Student: The target is TsaB from Deinococcales, the type 1 dimerization subunit of the tRNA (adenosine(37)-N6)-threonylcarbamoyltransferase complex.

Target sequence: MLTLALDTATPDLSLALVTPQGTFSYCERLERLHAQRIALETEQLFSHAGLPFRASRLVVGVGPGSYTGVRVAASYALGLARAWNAEVLGVSTLMAMAAAHEGRVGVTLDARRGNVYAGLYEVKEGQVVSTLIPDGKHPLVDFQAQVEAAGGTLLPNARVTGKMLALLADQHGVRDWKLHYL

Starting minibinder: IELDEDDEDDRAFIRILLPVRKVLGDMTVKIKKTKDGKVRVTITFKRKNKKQNRRFLDAFFEIFGIDLEDAQ

The two are predicted to dock like this:
Amino acid sequence: MLTLALDTATPDLSLALVTPQGTFSYCERLERLHAQRIALETEQLFSHAGLPFRASRLVVGVGPGSYTGVRVAASYALGLARAWNAEVLGVSTLMAMAAAHEGRVGVTLDARRGNVYAGLYEVKEGQVVSTLIPDGKHPLVDFQAQVEAAGGTLLPNARVTGKMLALLADQHGVRDWKLHYL
Amino acid sequence: IELDEDDEDDRAFIRILLPVRKVLGDMTVKIKKTKDGKVRVTITFKRKNKKQNRRFLDAFFEIFGIDLEDAQ
């Protein structure tokens, strides 16, 4: 089974192609070029893997994050899914940022004016075993206090990777996903 | 549908349509500038499976908040 994962909710364009033989990844800070680059970079992942441009499953980071950005990956994934007869699963962008770490992991994305999009997750052995604070918008200082009170670690610069989206899909992927407009 | 080429969201929509058209193969996209600086986008499918095409367009446009009831 081939899985293509895509997230454009952050300043990074984050892509992964997960195959039985390995994972091919792309993660570059593009800021505002996601729509211009997503198709080219996705096609290059398949080319680098030596595979036909087709996957059976798509995983999309649903945000929260950039309002315009979250829609780029989602809309591209819908088009690919129709062409490939593939499933599309949604995964929280914040959850994917946390899942690369261990323990009680708090992650944030800037939401301007002292606020962040944030979530607190318990991660064990690469799996998100519980959600301690669900995705939400908080004043940063309030979220910091909540993470500290829960005995967690705040990671202010965590990045989302397509690999983590793909790994979360089996237990946390949602078929009837909606974009997290917070 | 009419879009504003100065709008970041509308530009992103147009930029995604073209790669999607390439992969689908059964979708035609026409883009015309109007006199008032807006952009008219027309999407046409070959006459295969109209319900599947409508469901795709409904979902695709919903992401961008575009009402398909009035589109051609």

Tutor: Every structure here, and the effect of every mutation, comes from computer prediction rather than measurement.

Student: What does Q52K do in the binder's second helix?

Tutor: Q52 only grazes the target's R82 and N85. The mutation leaves predicted binding about the same, so the starting design remains the running best. The lysine rests against R82 and hydrogen-bonds to N85, but repulsion from the positive arginine may cancel the benefit.

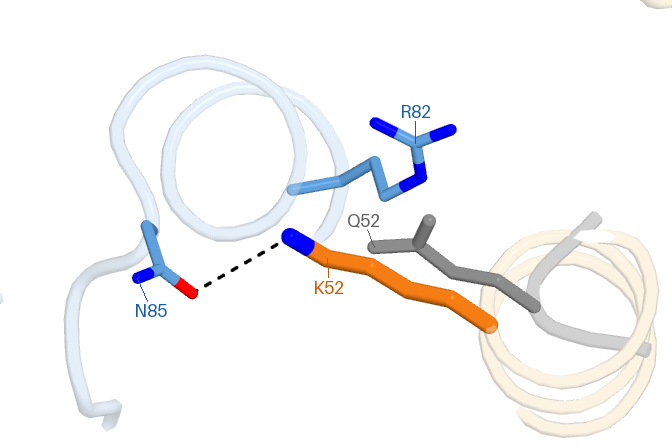
Q52K beside target R82 and N85, with the old side chain gray, the new one orange and target residues blue. Each close-up shows one of several predicted models, with close polar atoms joined by dashes; the text follows the consensus of the predictions, so the two can differ.

Student: What about N53W/I63Y/F64E, in the same helix?

Tutor: Binder N53 hydrogen-bonds to target R82. I63 lies against target R71, A74 and L78, with a backbone hydrogen bond to Y181, while F64 meets target R71 and S75. The mutant is predicted to diminish binding and is dropped. It cannot be placed reliably on the target, so crowding by larger rings and an ill-suited charge are only possible explanations.

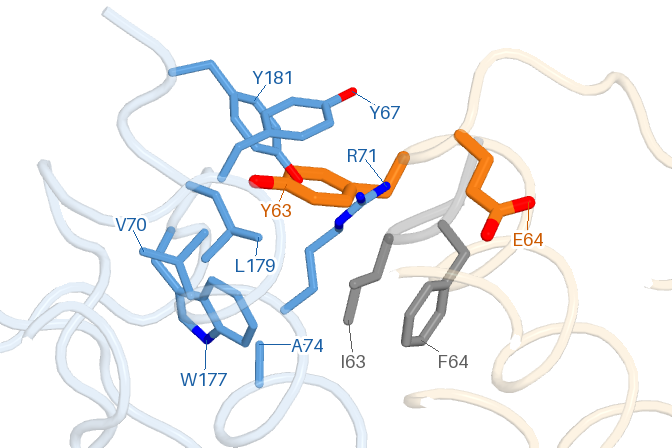
I63Y/F64E overlaid on the earlier design's pose, near target R71, A74, W177, L179 and Y181.

Student: How does R15N/K22R/I63V fare?

Tutor: In the binder's first helix, R15 touches target A35 and Q36, and K22 forms a salt bridge with target E43. I63 sits as just described. Predicted binding hardly moves, and the mutations are not kept. N15 and R22 preserve the old contacts, while V63 loses only target L78. A smaller branched hydrophobic residue seems tolerable at 63.

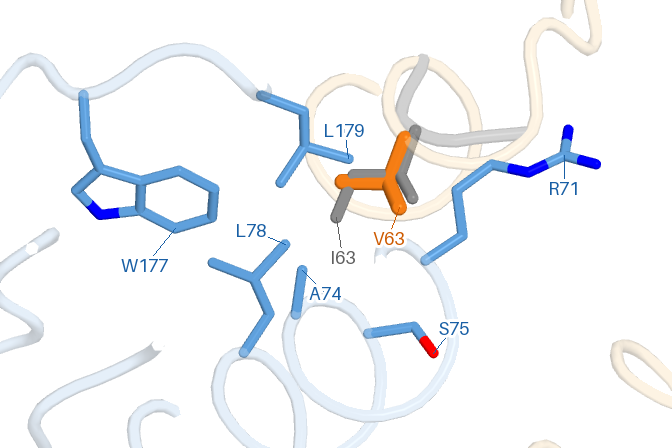
I63V among target R71, A74, S75, L78, W177 and L179.

Student: And P19L/I63K?

Tutor: P19, in the first helix, touches target A39, and I63 again starts against target R71, A74 and L78. This is a predicted loss, so the running best stands. The mutant's position on the target is uncertain. Lysine may be unwelcome on a largely nonpolar patch beside an arginine, but P19L could also contribute.

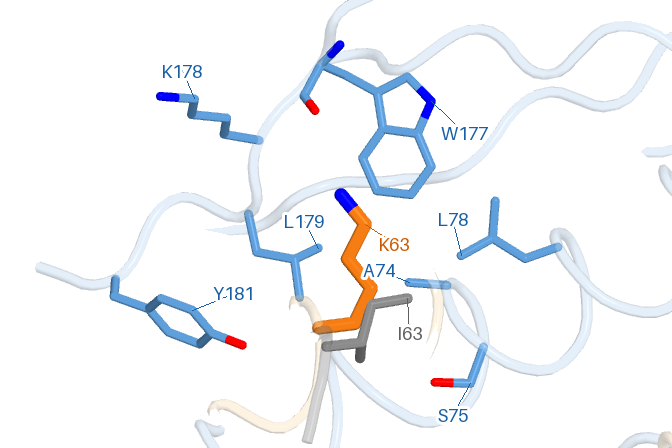
I63K near target A74, L78, W177, K178 and L179.

Student: What happens with D9L/G25P/Q52K?

Tutor: D9, in the first helix, hydrogen-bonds to target T68 and forms a salt bridge with R71. The binder's loop residue G25 has no steady partner, and Q52 skims target R82 and N85. Together the mutations are predicted to boost binding, and this becomes the running best.

L9 now leans on T68, K52 leans on R82, and P25 still has no partner. The backbone hydrogen bond of binder I63 moves from target Y181 to R71, and binder D26 loses its salt bridge to R82. Since Q52K alone changed little, leucine's nonpolar contact or a loop stiffened by proline may matter, though neither is isolated.

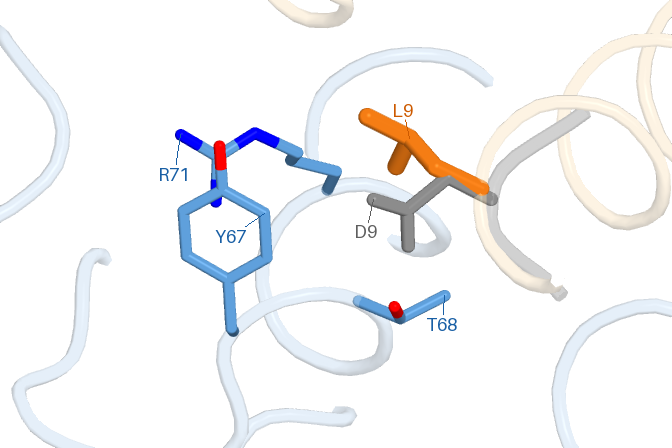
D9L beside target Y67, T68 and R71.

Student: What does adding a hydroxyl through F64Y do?

Tutor: F64 lies against target R71 and S75. The result is a predicted gain, and Y64 joins the running best. Tyrosine keeps both contacts and adds a hydrogen bond to S75, while binder I16 regains contact with target A35, V72 and S75. The site probably suits a ring that can cover the surface and also offer serine a polar partner.

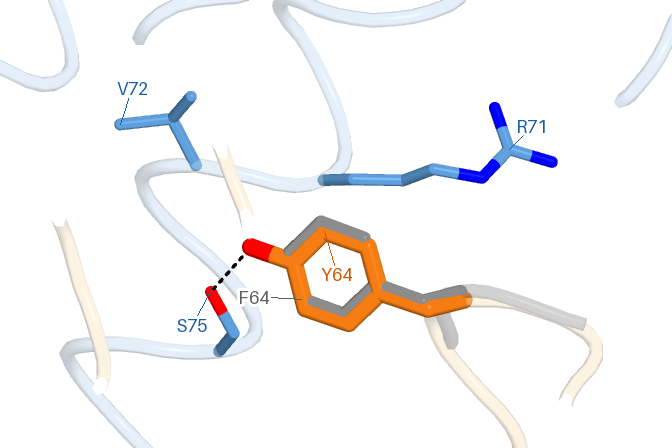
F64Y beside target R71, V72 and S75.

Student: What comes of L9T/V23F/I63E?

Tutor: L9 touches target T68, and V23, in the first helix, nestles against target F53, L80 and A83. I63 now meets target R71, L78, W177 and L179. The predicted loss is large, and the mutant is discarded. No dependable arrangement of the complex emerges. Burying glutamate among hydrophobic residues could be costly, and phenylalanine might be too bulky at 23, but the three effects cannot be separated.

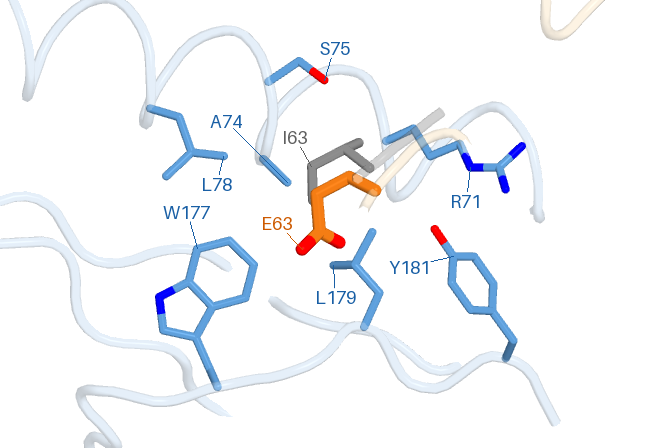
I63E among target R71, A74, L78, W177 and L179.

Student: How about V23I/L24I?

Tutor: V23 contacts target F53, L80 and A83, and L24, in the following loop, contacts target R82 and A83. Predicted binding is essentially unchanged, so neither mutation is carried forward. The isoleucines retain those partners except F53. Elsewhere, binder L9 reaches target Y67, and binder K22 loses its salt bridge. This patch appears to accept similar aliphatic shapes.

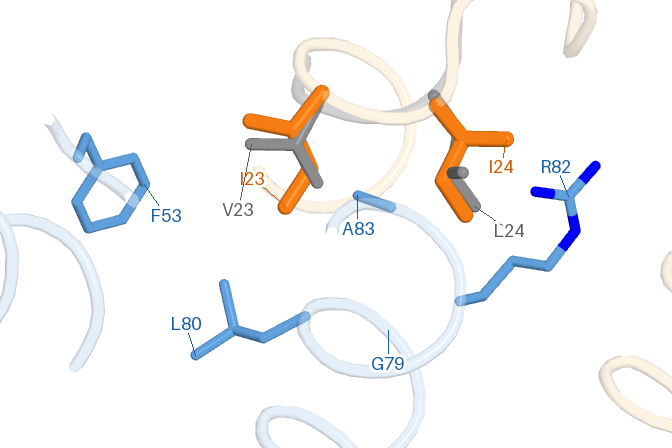
V23I/L24I near target F53, G79, L80, R82 and A83.

Student: And L24T/I63A?

Tutor: L24 rests on target R82 and A83, and I63 on target R71, L78, W177 and L179. This pair is predicted to diminish binding sharply and is set aside. T24 only brushes the surface, and A63 keeps just the backbone hydrogen bond to R71. Binder D26 and F45 pick up contacts with R82, apparently too little to replace the hydrophobic packing lost at both sites.

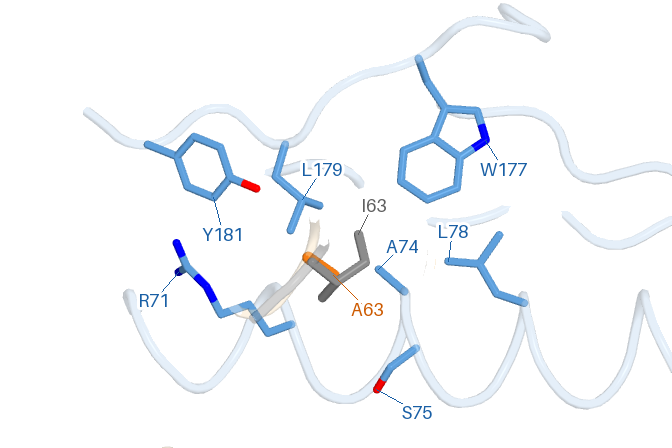
I63A with target R71, L78, W177 and L179.

Student: What follows from N53H/E62N/Y64E in the second helix?

Tutor: N53 hydrogen-bonds to target R82, E62 pairs with target K178, and Y64 engages target R71 and S75. There is a predicted loss, and the running best is retained. H53 preserves its hydrogen bond, but N62 loses the salt bridge and E64 scarcely reaches R71. Binder K22 and V23 also lose contacts, though L9 and F13 gain some. Removing the ring, the charge pair or both is the likely cost.

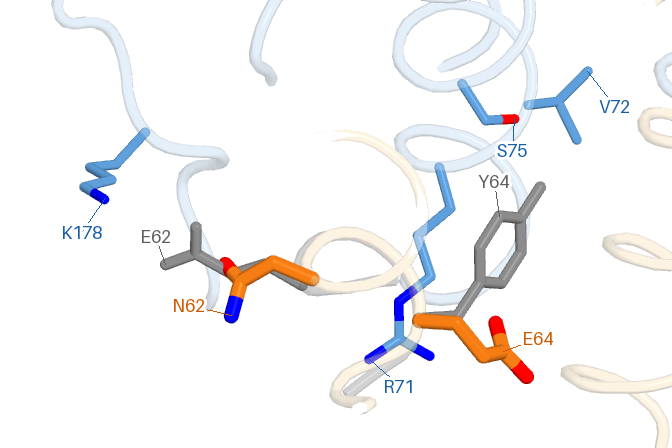
E62N/Y64E near target R71, V72, S75 and K178.

Student: What does T44D do?

Tutor: T44 is on the binder's third strand, with no lasting target contact. Predicted binding stays level, and the mutation is left out. Aspartate finds no partner either, which probably explains the indifference.

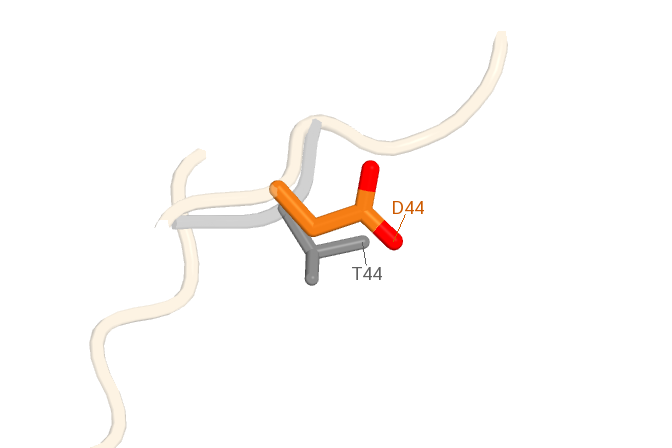
T44D, with no target residue near enough to be drawn.

Student: How does P19A/G65D turn out?

Tutor: P19 touches target A39, while G65, in the loop after the second helix, has no steady contact. The pair is predicted to boost binding and enters the running best. A19 settles against target Y76, and D65 forms a salt bridge with target R71. The new charge pair may help, as may alanine's better fit to a helical backbone, but neither mutation can take sole credit.

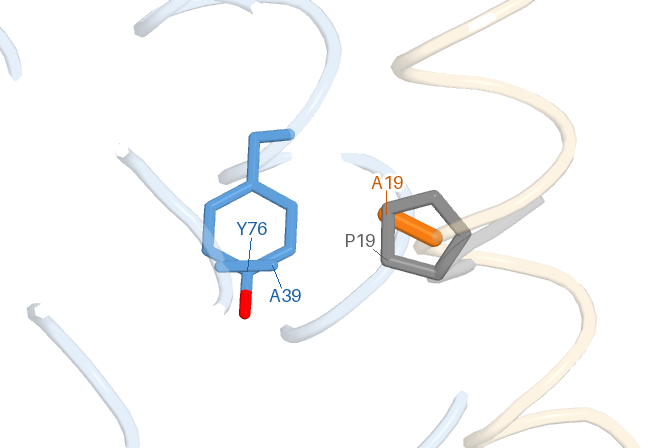
P19A beside target A39 and Y76.

Student: What about L24A/I63L/Y64L?

Tutor: L24 meets target R82 and A83, I63 occupies the patch around target L78 and W177, and Y64 contacts target R71 and S75. The mutant shows a predicted loss and is not kept. L63 still makes contact, with target A74, S75, L78 and L179, but A24 hardly reaches its neighbors and L64 has no stable partner. Binder I16 and V23 lose contacts too, despite gains elsewhere. The changes at 24 and 64 look the likelier causes.

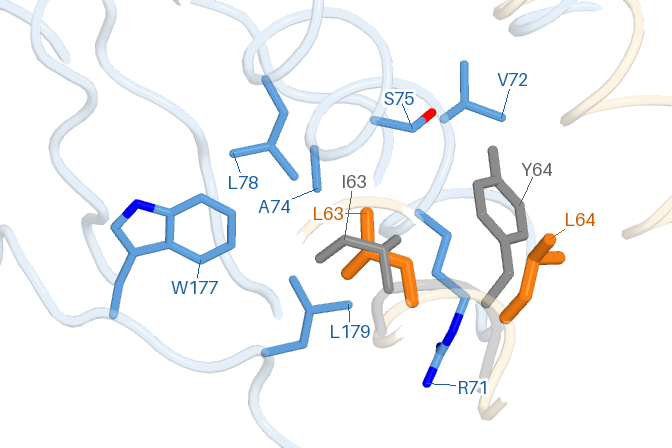
I63L/Y64L among target R71, A74, S75, L78, W177 and L179.

Student: What does reversing a charge with R11E do?

Tutor: R11, in the first helix, has no regular target partner. Predicted binding is much the same, so arginine stays. E11 grazes target Q36, binder E8 and L9 lose touch with target T68, and binder D65 loses its salt bridge. Those contacts may therefore be dispensable, which cautions against crediting the earlier gain to D65.

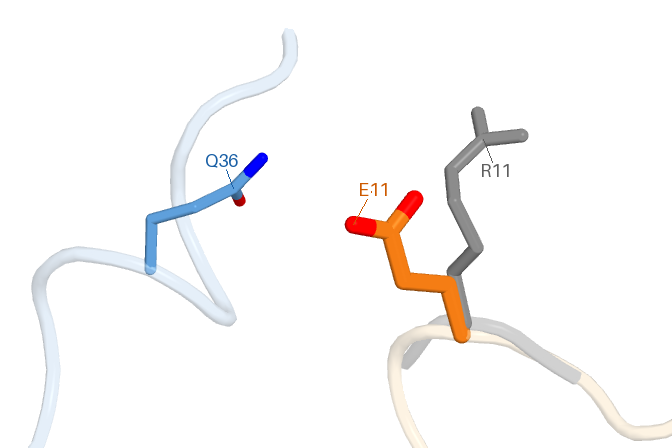
R11E beside target Q36.

Student: And R15L, a turn along that helix?

Tutor: R15 lies against target A35 and Q36. No appreciable change in binding is predicted, and the running best stands. Leucine makes the same contacts, as asparagine did, suggesting that this position does not depend on a charge.

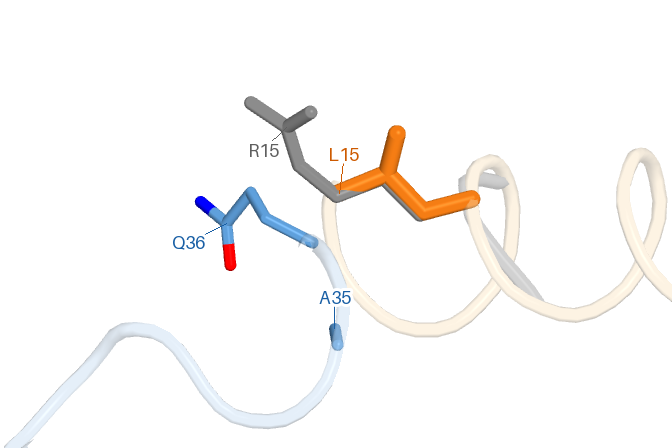
R15L beside target A35 and Q36.

Student: What happens with I1M?

Tutor: I1 begins the binder's first strand and makes no steady contact with the target. The mutation brings a predicted gain and is added to the running best. Methionine has no steady partner either, so the contacts do not explain this result.

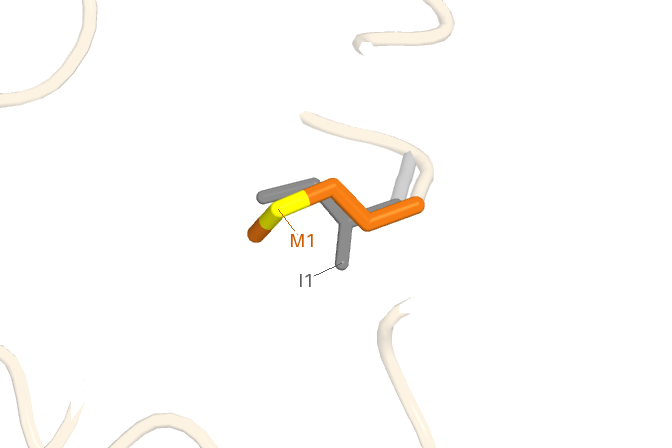
I1M, with no target residue close enough to show.

Student: How does N53P/E62V/D65S fare?

Tutor: N53 hydrogen-bonds to target R82, while E62 and D65 form salt bridges with target K178 and R71, respectively. The mutant is predicted to diminish binding greatly and is rejected. Each replacement makes only glancing contact, and binder K52 and A59 lose their hold on target R82 and L78. Stripping away these polar links together probably hurts, and proline may also distort the second helix.

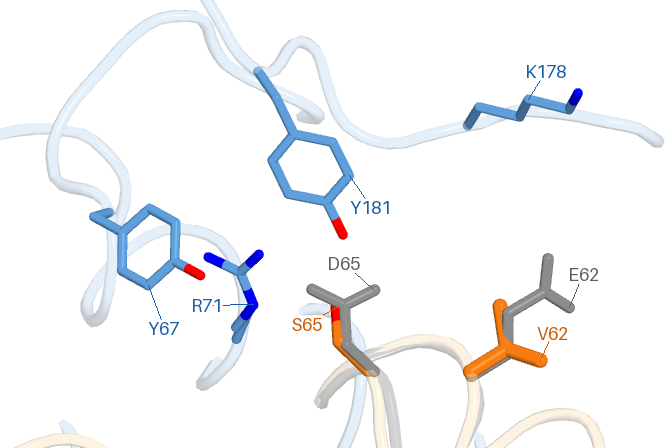
E62V/D65S near target Y67, R71, K178 and Y181.

Student: What about A59E?

Tutor: A59, in the second helix, sits against target L78. The prediction is roughly neutral, and alanine is retained. Glutamate only brushes L78, so that small contact seems to contribute little.

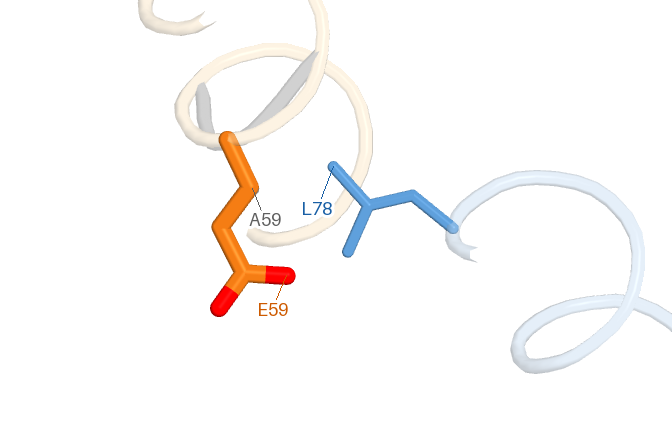
A59E beside target L78.

Student: Which design is best overall?

Tutor: It is the one carrying I1M/D9L/P19A/G25P/Q52K/F64Y/G65D, with a large predicted gain over the start and a confidently modelled interface.

Final sequence: MELDEDDELDRAFIRILLAVRKVLPDMTVKIKKTKDGKVRVTITFKRKNKKKNRRFLDAFFEIYDIDLEDAQ

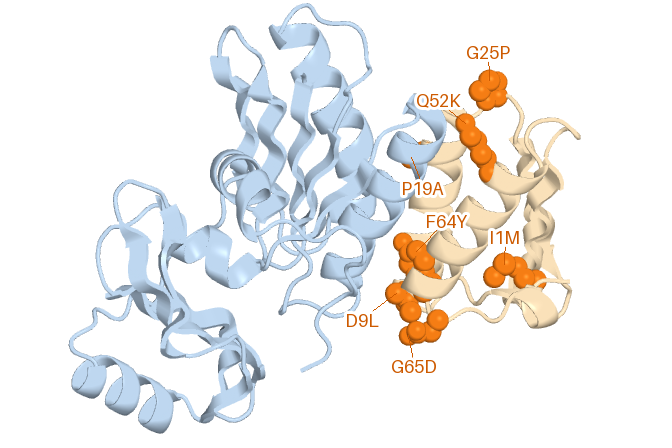
The whole final complex, with the target pale blue, the binder pale orange and side chains that differ from the start as orange spheres.

Student: So what does this target want from a binder?

Tutor: The predictions favor two helices presenting nonpolar side chains along the target helix that spans T68 to A83. Binder I16, V20, F56 and F60 line that face, though their importance is untested by mutation. Position 63 favors a medium-sized aliphatic residue, such as isoleucine or valine, facing the patch around target A74, L78, W177 and L179. Positions 23 and 24 suit similar residues near target A83. At 64, tyrosine has the clearest support, combining a ring against target R71 with a hydrogen bond to S75.

Around that core, the predictions favor polar partners for the target's positive residues: a hydrogen-bonding side chain at binder 53 for R82, and acids at 62 and perhaps 65 for K178 and R71. Binder positions 11, 15, 44 and 59 tolerate the substitutions tried.

The warnings come from combined mutations, so each is tentative. The predictions disfavor a charge, a large ring or alanine at 63, a bulky ring at 23, a smaller side chain at 24, loss of the ring at 64, and proline at 53 together with removal of the acids at 62 and 65.